# Editing a minibinder against a response regulator receiver domain

The target was a response regulator receiver domain-containing protein from Chitinophagaceae, possibly just one domain of it: MPVGKRLILLVDDDPDDIELLDEAFSFYQPAPEIITAQSGRQALDMLMNRPADPLPDIIILDYNMPDMTGAEVLGALRNVERFNHTLKVIWSTSNATHYEKICKENGATHFFKKPDKMEELHALAGKLLSL

The starting design was a 74-residue minibinder: SEALRDVRLQQKRASKLFEILVQDARNEHPGDGEIVSRLVDPLLRPFRPEMARLRARKPAVIRANRRAGIPPDQ

Co-folded model of the target and the binder:
Amino acid sequence: MPVGKRLILLVDDDPDDIELLDEAFSFYQPAPEIITAQSGRQALDMLMNRPADPLPDIIILDYNMPDMTGAEVLGALRNVERFNHTLKVIWSTSNATHYEKICKENGATHFFKKPDKMEELHALAGKLLSL
Amino acid sequence: SEALRDVRLQQKRASKLFEILVQDARNEHPGDGEIVSRLVDPLLRPFRPEMARLRARKPAVIRANRRAGIPPDQ
Repeated sequence: MPVGKRLILLVDDDPDDIELLDEAFSFYQPAPEIITAQSGRQALDMLMNRPADPLPDIIILDYNMPDMTGAEVLGALRNVERFNHTLKVIWSTSNATHYEKICKENGATHFFKKPDKMEELHALAGKLLSL
Repeated sequence: SEALRDVRLQQKRASKLFEILVQDARNEHPGDGEIVSRLVDPLLRPFRPEMARLRARKPAVIRANRRAGIPPDQ
């Protein structure tokens, strides 16, 4: 794994969750560079229509978003070869078994339940940076 | 305090989980959507105002202060 600064795309329709995870990342060194999208469509537009931009090292996707599920975003990325080596991670309020199954089938490497304690959120940020 | 942040986070997760369960039920039983709404939506109402208050106290103020050189915990 490179020692340098990580680039993370965080996709979540809830701005509070974006801010909470971004804050948690900021306690680590080196802190990652965070880019954000608040919908699945926005995320795909950013990924597909910016060929000169560096690819994220990790894409973190919420599952339940109004326009697309996280699994649907994963499905769209499976057909694009340049994202084959990008880590694709779901973080989800629900850990229902069928959510994890469909996400893994569509290329997710990890599926995490969104923490309900700040200490666990901090630990999750560290775990994400270690991937 | 961190304990208060934990409680508010837990309330946020519970409210979102109820919304997810309602939506999943509607998707599995699309003909029953009005019945599900009639039975479930009243159970969700008490959580929605708390979610709005949680958002109003969002970490974005802390990040903006940090970016502007203002101490985050004034």

Let me show you the site. The binder's first helix lay across the target's loops and neighbouring helices, running from target Met118, past an acidic patch of Asp14, Asp16 and Asp17, to Thr93, Ser94 and Tyr99.

Every structure and outcome here was computed, and none was checked by experiment. Each step edited the best binder so far, which I'll call the reference.

## Step 1: p.Glu2Asp

In a word, the prediction for p.Glu2Asp was neutral. The shorter side chain lost its packing on target Met118, apparently at little cost. The starting design remained the reference.

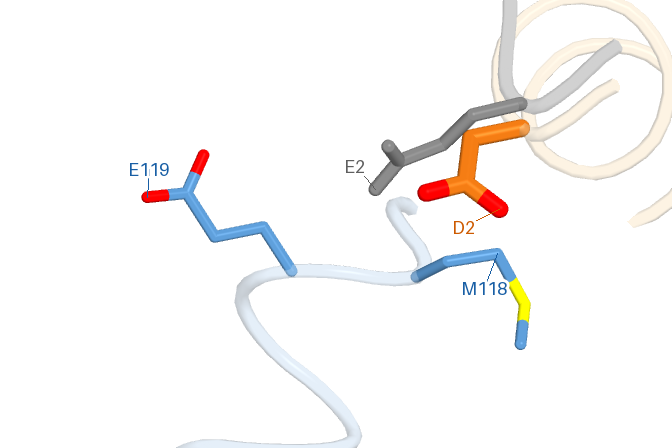
Here is p.Glu2Asp, old side chain gray and new orange, with target Met118 and Glu119 in blue. Here and below, any dashes link polar atoms that lie close in one sampled model; a bond that most other predictions lack is treated as absent in the text.

## Step 2: p.Arg13Trp, p.Asp24Ile, p.Ala60Arg

Probably, going by the prediction, these edits left binding far weaker. The binder could no longer be placed reliably. Its Arg13 had formed a salt bridge with target Asp17, and its Asp24 a hydrogen bond with target Tyr99. Losing that polar chemistry plausibly hurt.

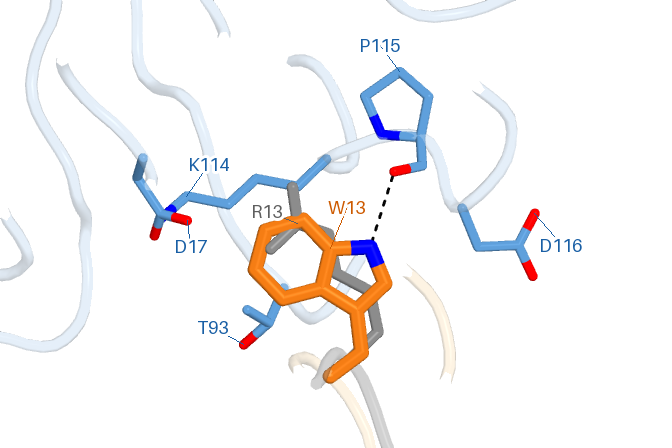
This is p.Arg13Trp beside target Asp17, Lys114 and Asp116.

## Step 3: p.Lys12His, p.Ile20Ser, p.Pro59Ile

On this prediction, the trio made binding much weaker, with no trustworthy pose. Binder Lys12 had paired with target Asp14 and Asp16, while binder Ile20 had nestled against target Asn64, Thr93, Ser94 and Tyr99. Histidine is mostly uncharged and serine is small, so either could have been responsible.

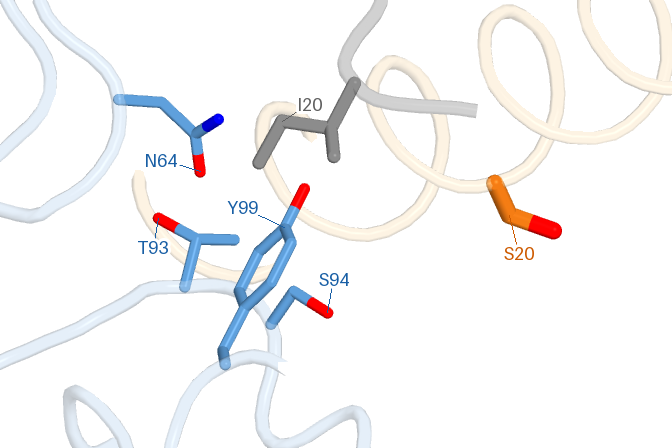
Overlaid on the earlier pose, p.Ile20Ser appears with target Asn64, Thr93, Ser94 and Tyr99.

## Step 4: p.Gln10Phe, p.Leu17Phe, p.Asp24Glu

This variant's predicted affinity was lower than the reference's. Binder Phe10 still touched target Asp116 but lacked glutamine's hydrogen bond to its backbone. Binder Phe17 only grazed target Thr93, whereas leucine had rested on Ser94. Binder Glu24 kept the hydrogen bond to target Tyr99, but the pose shifted, and binder Ile20 left target Ser94 and Tyr99. Perhaps the added bulk fitted poorly.

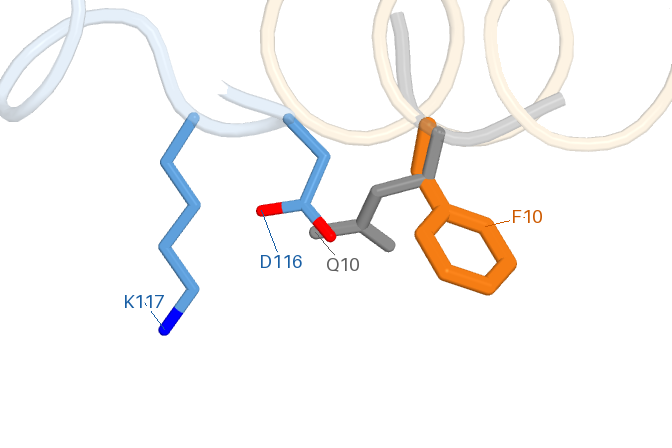
Here is p.Gln10Phe with target Asp116 and Lys117.

## Step 5: p.Lys12His, p.Lys16Asn, p.Leu17His

The modelled complex held together far less tightly than the reference, and its geometry was uncertain. Binder Lys16 and Leu17 had leaned on target Thr93 and Ser94, respectively. I suspect that removing two lysines near an acidic patch contributed.

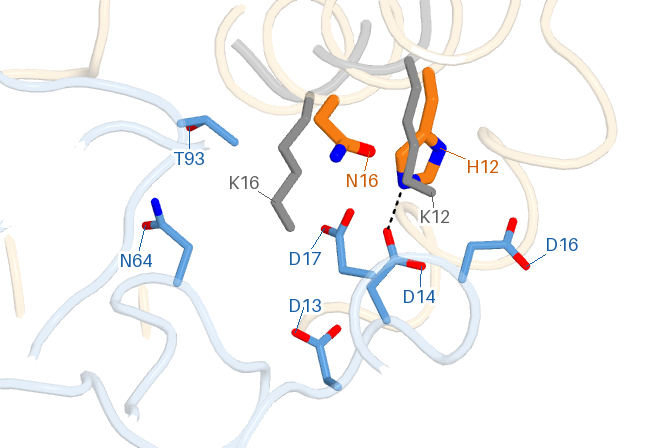
These are p.Lys12His and p.Lys16Asn near target Asp14, Asp16 and Thr93.

## Step 6: p.Ala60Glu

The calculation for p.Ala60Glu suggested unchanged binding. Neither side chain, on the binder's second helix, made steady contact with the target, and the edit was set aside.

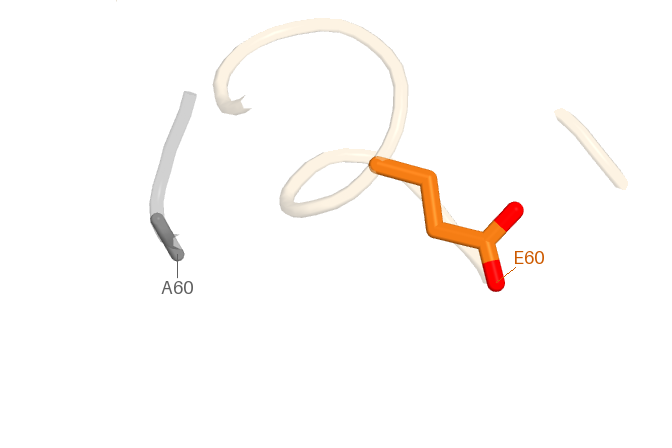
For p.Ala60Glu, the old binder is laid onto the new pose, with no target residue nearby.

## Step 7: p.Glu2Tyr, p.Asp6Leu, p.Ala60His

If I had to sum up this prediction, I'd say far worse. No dependable pose emerged. Binder Asp6 had touched target Lys117 and hydrogen-bonded to the backbone of Met118. Leucine's side chain cannot make that bond, which offered one possible explanation.

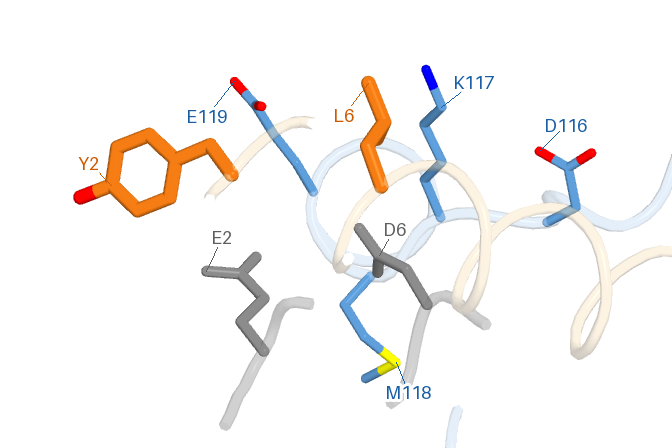
Overlaid on the earlier pose, p.Asp6Leu and p.Glu2Tyr appear with target Lys117 and Met118.

## Step 8: p.Asp6Glu, p.Arg13Trp, p.Asp24Met

As modelled, these edits probably loosened binding greatly. The binder's placement was unresolved. All three original residues had made hydrogen bonds, binder Arg13's reaching the backbone of target Pro115. Such bonds depend on length as well as chemistry, so even the conservative glutamate may have mattered.

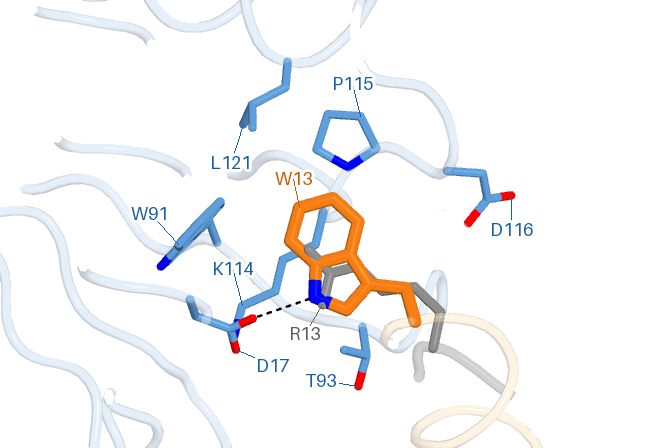
This is p.Arg13Trp among target Asp17, Trp91, Pro115 and Asp116.

## Step 9: p.Glu2Gln, p.Gln10Arg, p.Arg13Met

Computed affinity for this variant fell below the reference's. Binder Gln2 stayed against target Met118, and binder Arg10 gained a salt bridge to target Asp116, though close to the positive Lys117. Binder Met13 kept the packing on target Lys114 and Asp116 but lost the bonds to Asp17 and Pro115.

The pose shifted too. Binder Lys12 traded target Asp16 for Asp17, binder Lys16 traded target Thr93 for Asp14, and binder Ile20 left target Ser94. The new salt bridges apparently did not make up for the losses.

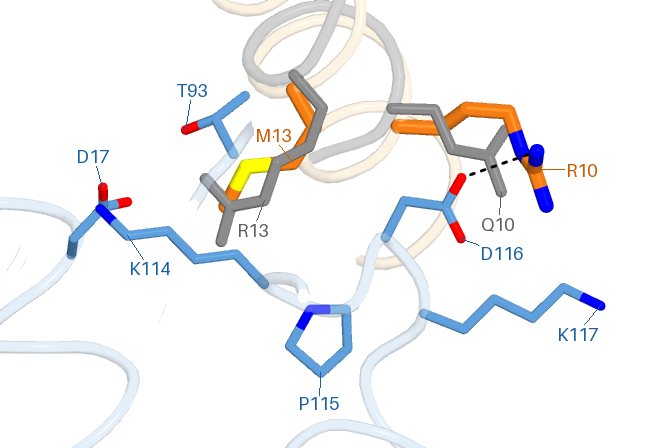
Here are p.Arg13Met and p.Gln10Arg with target Asp17, Lys114, Asp116 and Lys117.

## Step 10: p.Leu9Arg, p.Arg13Gln, p.Ala60Asn

This complex was predicted to be far looser than the reference, with no clear arrangement. Binder Leu9 had lain against target Asp116 and Lys117, where arginine might have been awkward, and glutamine at binder position 13 had no charge to offer target Asp17.

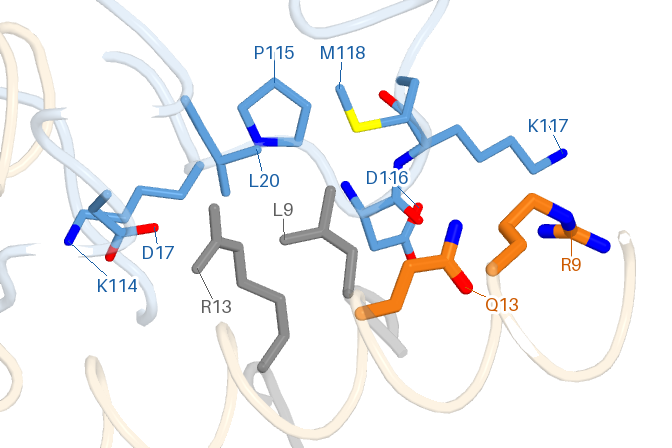
Overlaid on the earlier pose, p.Arg13Gln and p.Leu9Arg appear with target Asp17, Asp116 and Lys117.

## Step 11: p.Leu21Gln

Modelling p.Leu21Gln suggested better binding, and this variant became the reference. Neither residue at this first-helix position steadily touched the target, so the contacts did not explain the gain.

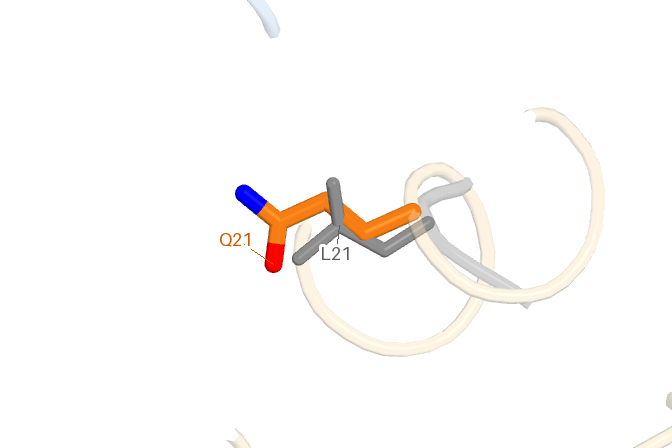
This is p.Leu21Gln, with no target residue close enough to draw.

## Step 12: p.Ile62Glu

My word for the predicted effect of p.Ile62Glu would be neutral. This second-helix position had no lasting target contact before or after, and the reference stayed.

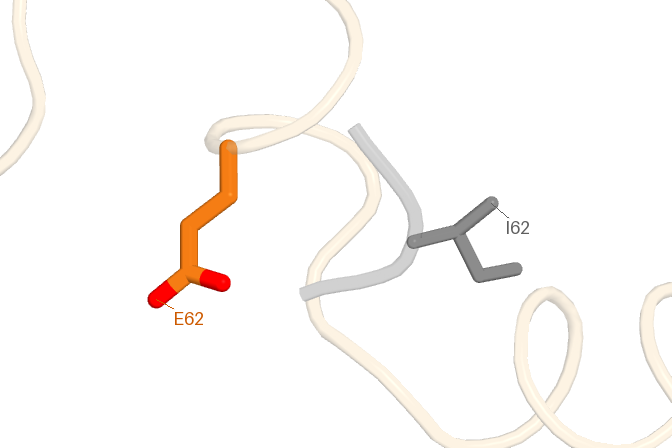
For p.Ile62Glu, the old binder is laid onto the new pose, with no target residue in range.

## Step 13: p.Ala25Val, p.Glu50Thr, p.Ile62Glu

These edits probably weakened binding, according to the prediction. None of the positions steadily met the target, so contacts offered no explanation. Valine and threonine generally suit helices less well than alanine and glutamate, but that link is only a guess.

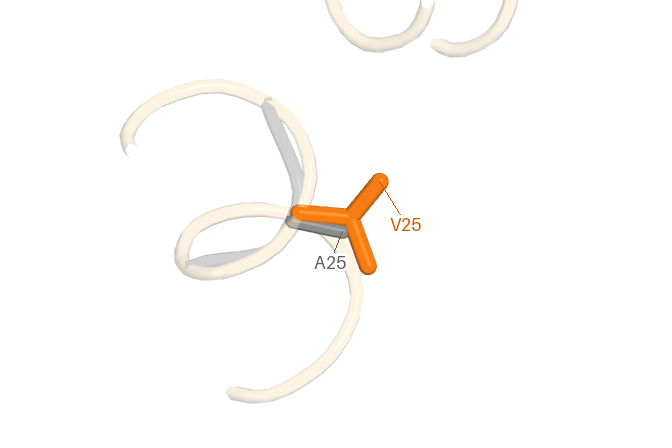
Here is p.Ala25Val, with no target residue nearby.

## Step 14: p.Glu2Gln, p.Arg8Lys, p.Arg57Thr

On this prediction, the combination made little difference to binding, and it was not kept. Binder Gln2 only brushed target Met118, and the other positions made no steady contact either way.

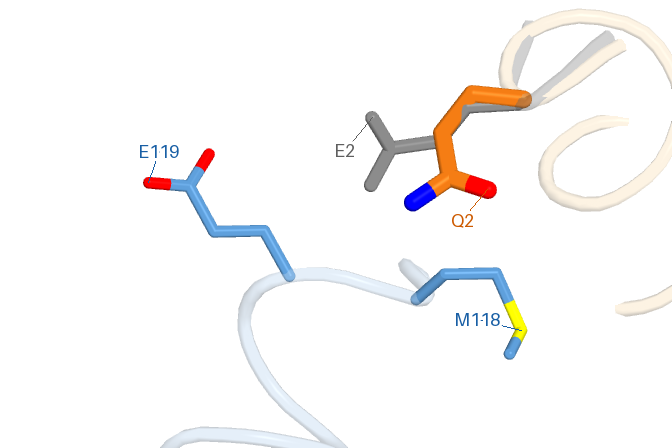
This is p.Glu2Gln beside target Met118 and Glu119.

## Step 15: p.Ser15Arg, p.Arg45Ala, p.Pro46Glu

This variant's expected affinity was higher than the reference's, and all three edits were carried forward. None made steady target contact. Replacing a proline may have steadied the binder's second helix, although no edit was tested alone.

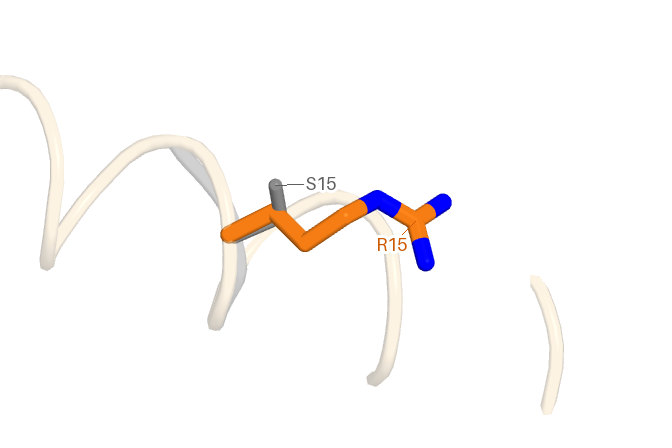
Here is p.Ser15Arg, with no target residue close enough to show.

## Step 16: p.Glu2Tyr, p.Glu50Thr, p.Ala60Glu

The modelled complex was tighter than the reference, and this variant took its place. In the binder's opening loop, Tyr2 kept the packing on target Met118 and also reached His122, as a broad aromatic ring can. The other edits made no steady contact, so tyrosine was a plausible contributor, though never isolated.

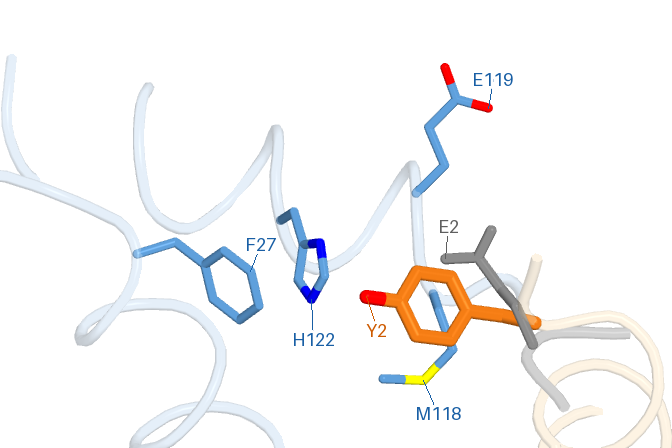
This is p.Glu2Tyr with target Phe27, Met118 and His122.

## Step 17: p.Leu9Val, p.Ile20Trp, p.Asp24Ser

The calculation suggested far poorer binding for this set. Binder Val9 touched target Leu20 instead of Asp116 and Lys117. Binder Trp20 kept target Asn64 and hydrogen-bonded to the backbone of Met65, but lost Thr93 and Ser94, while binder Ser24 let go of target Tyr99.

Elsewhere, binder Tyr2 lost target His122, binder Arg13 exchanged target Asp116 for Thr93, and binder Lys16 moved from target Thr93 to Asp13 and Asp14. The changes in size seemed to disturb the fit all along the helix.

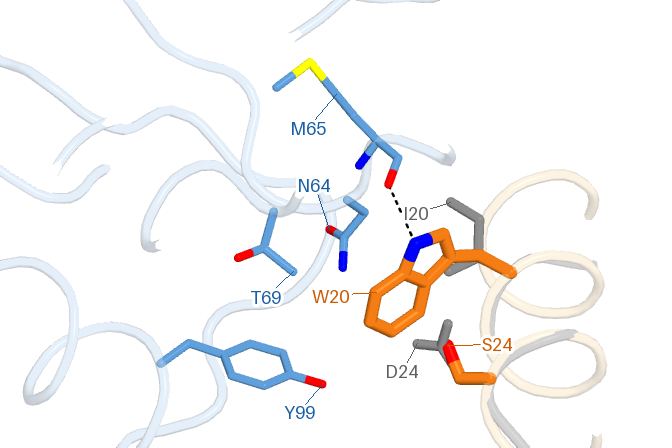
With the old binder laid onto the new pose, p.Ile20Trp and p.Asp24Ser appear near target Asn64, Met65 and Tyr99.

## The resulting design and its lessons

The best design came from step 16 and was predicted to bind far better than the start. It carried p.Glu2Tyr, p.Ser15Arg, p.Leu21Gln, p.Arg45Ala, p.Pro46Glu, p.Glu50Thr and p.Ala60Glu.

Its sequence was: SYALRDVRLQQKRARKLFEIQVQDARNEHPGDGEIVSRLVDPLLAEFRPTMARLRARKPEVIRANRRAGIPPDQ

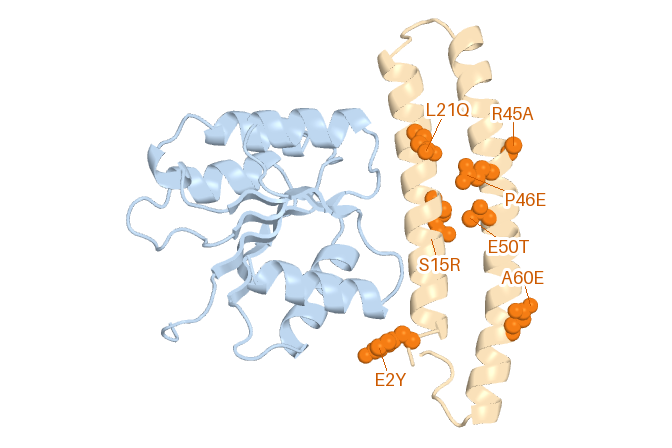
The whole final complex shows the target in pale blue, the binder in pale orange and the changed side chains as orange spheres.

So what did this target want? The predictions favored keeping the first helix's binding face. That meant positive charges at binder Arg5, Lys12 and Arg13, meeting target Glu23, the Asp14 and Asp16 pair, and Asp17, respectively. It meant hydrogen bonds from binder Asp6 and Gln10 to the target backbone at Met118 and Asp116, and from binder Asp24 to target Tyr99. It also meant medium-sized aliphatic side chains at binder Leu9, Leu17 and Ile20, with binder Lys16 resting on target Thr93.

The predicted gains came with an aromatic ring at binder position 2, glutamine at 21, and other edits without steady target contact. The predictions disfavored combinations that removed the charge at binder 12 or 13, gave up those hydrogen bonds, or resized the packing residues. Those edits always came in groups, so take the warning as firmer for the whole face than for any one position.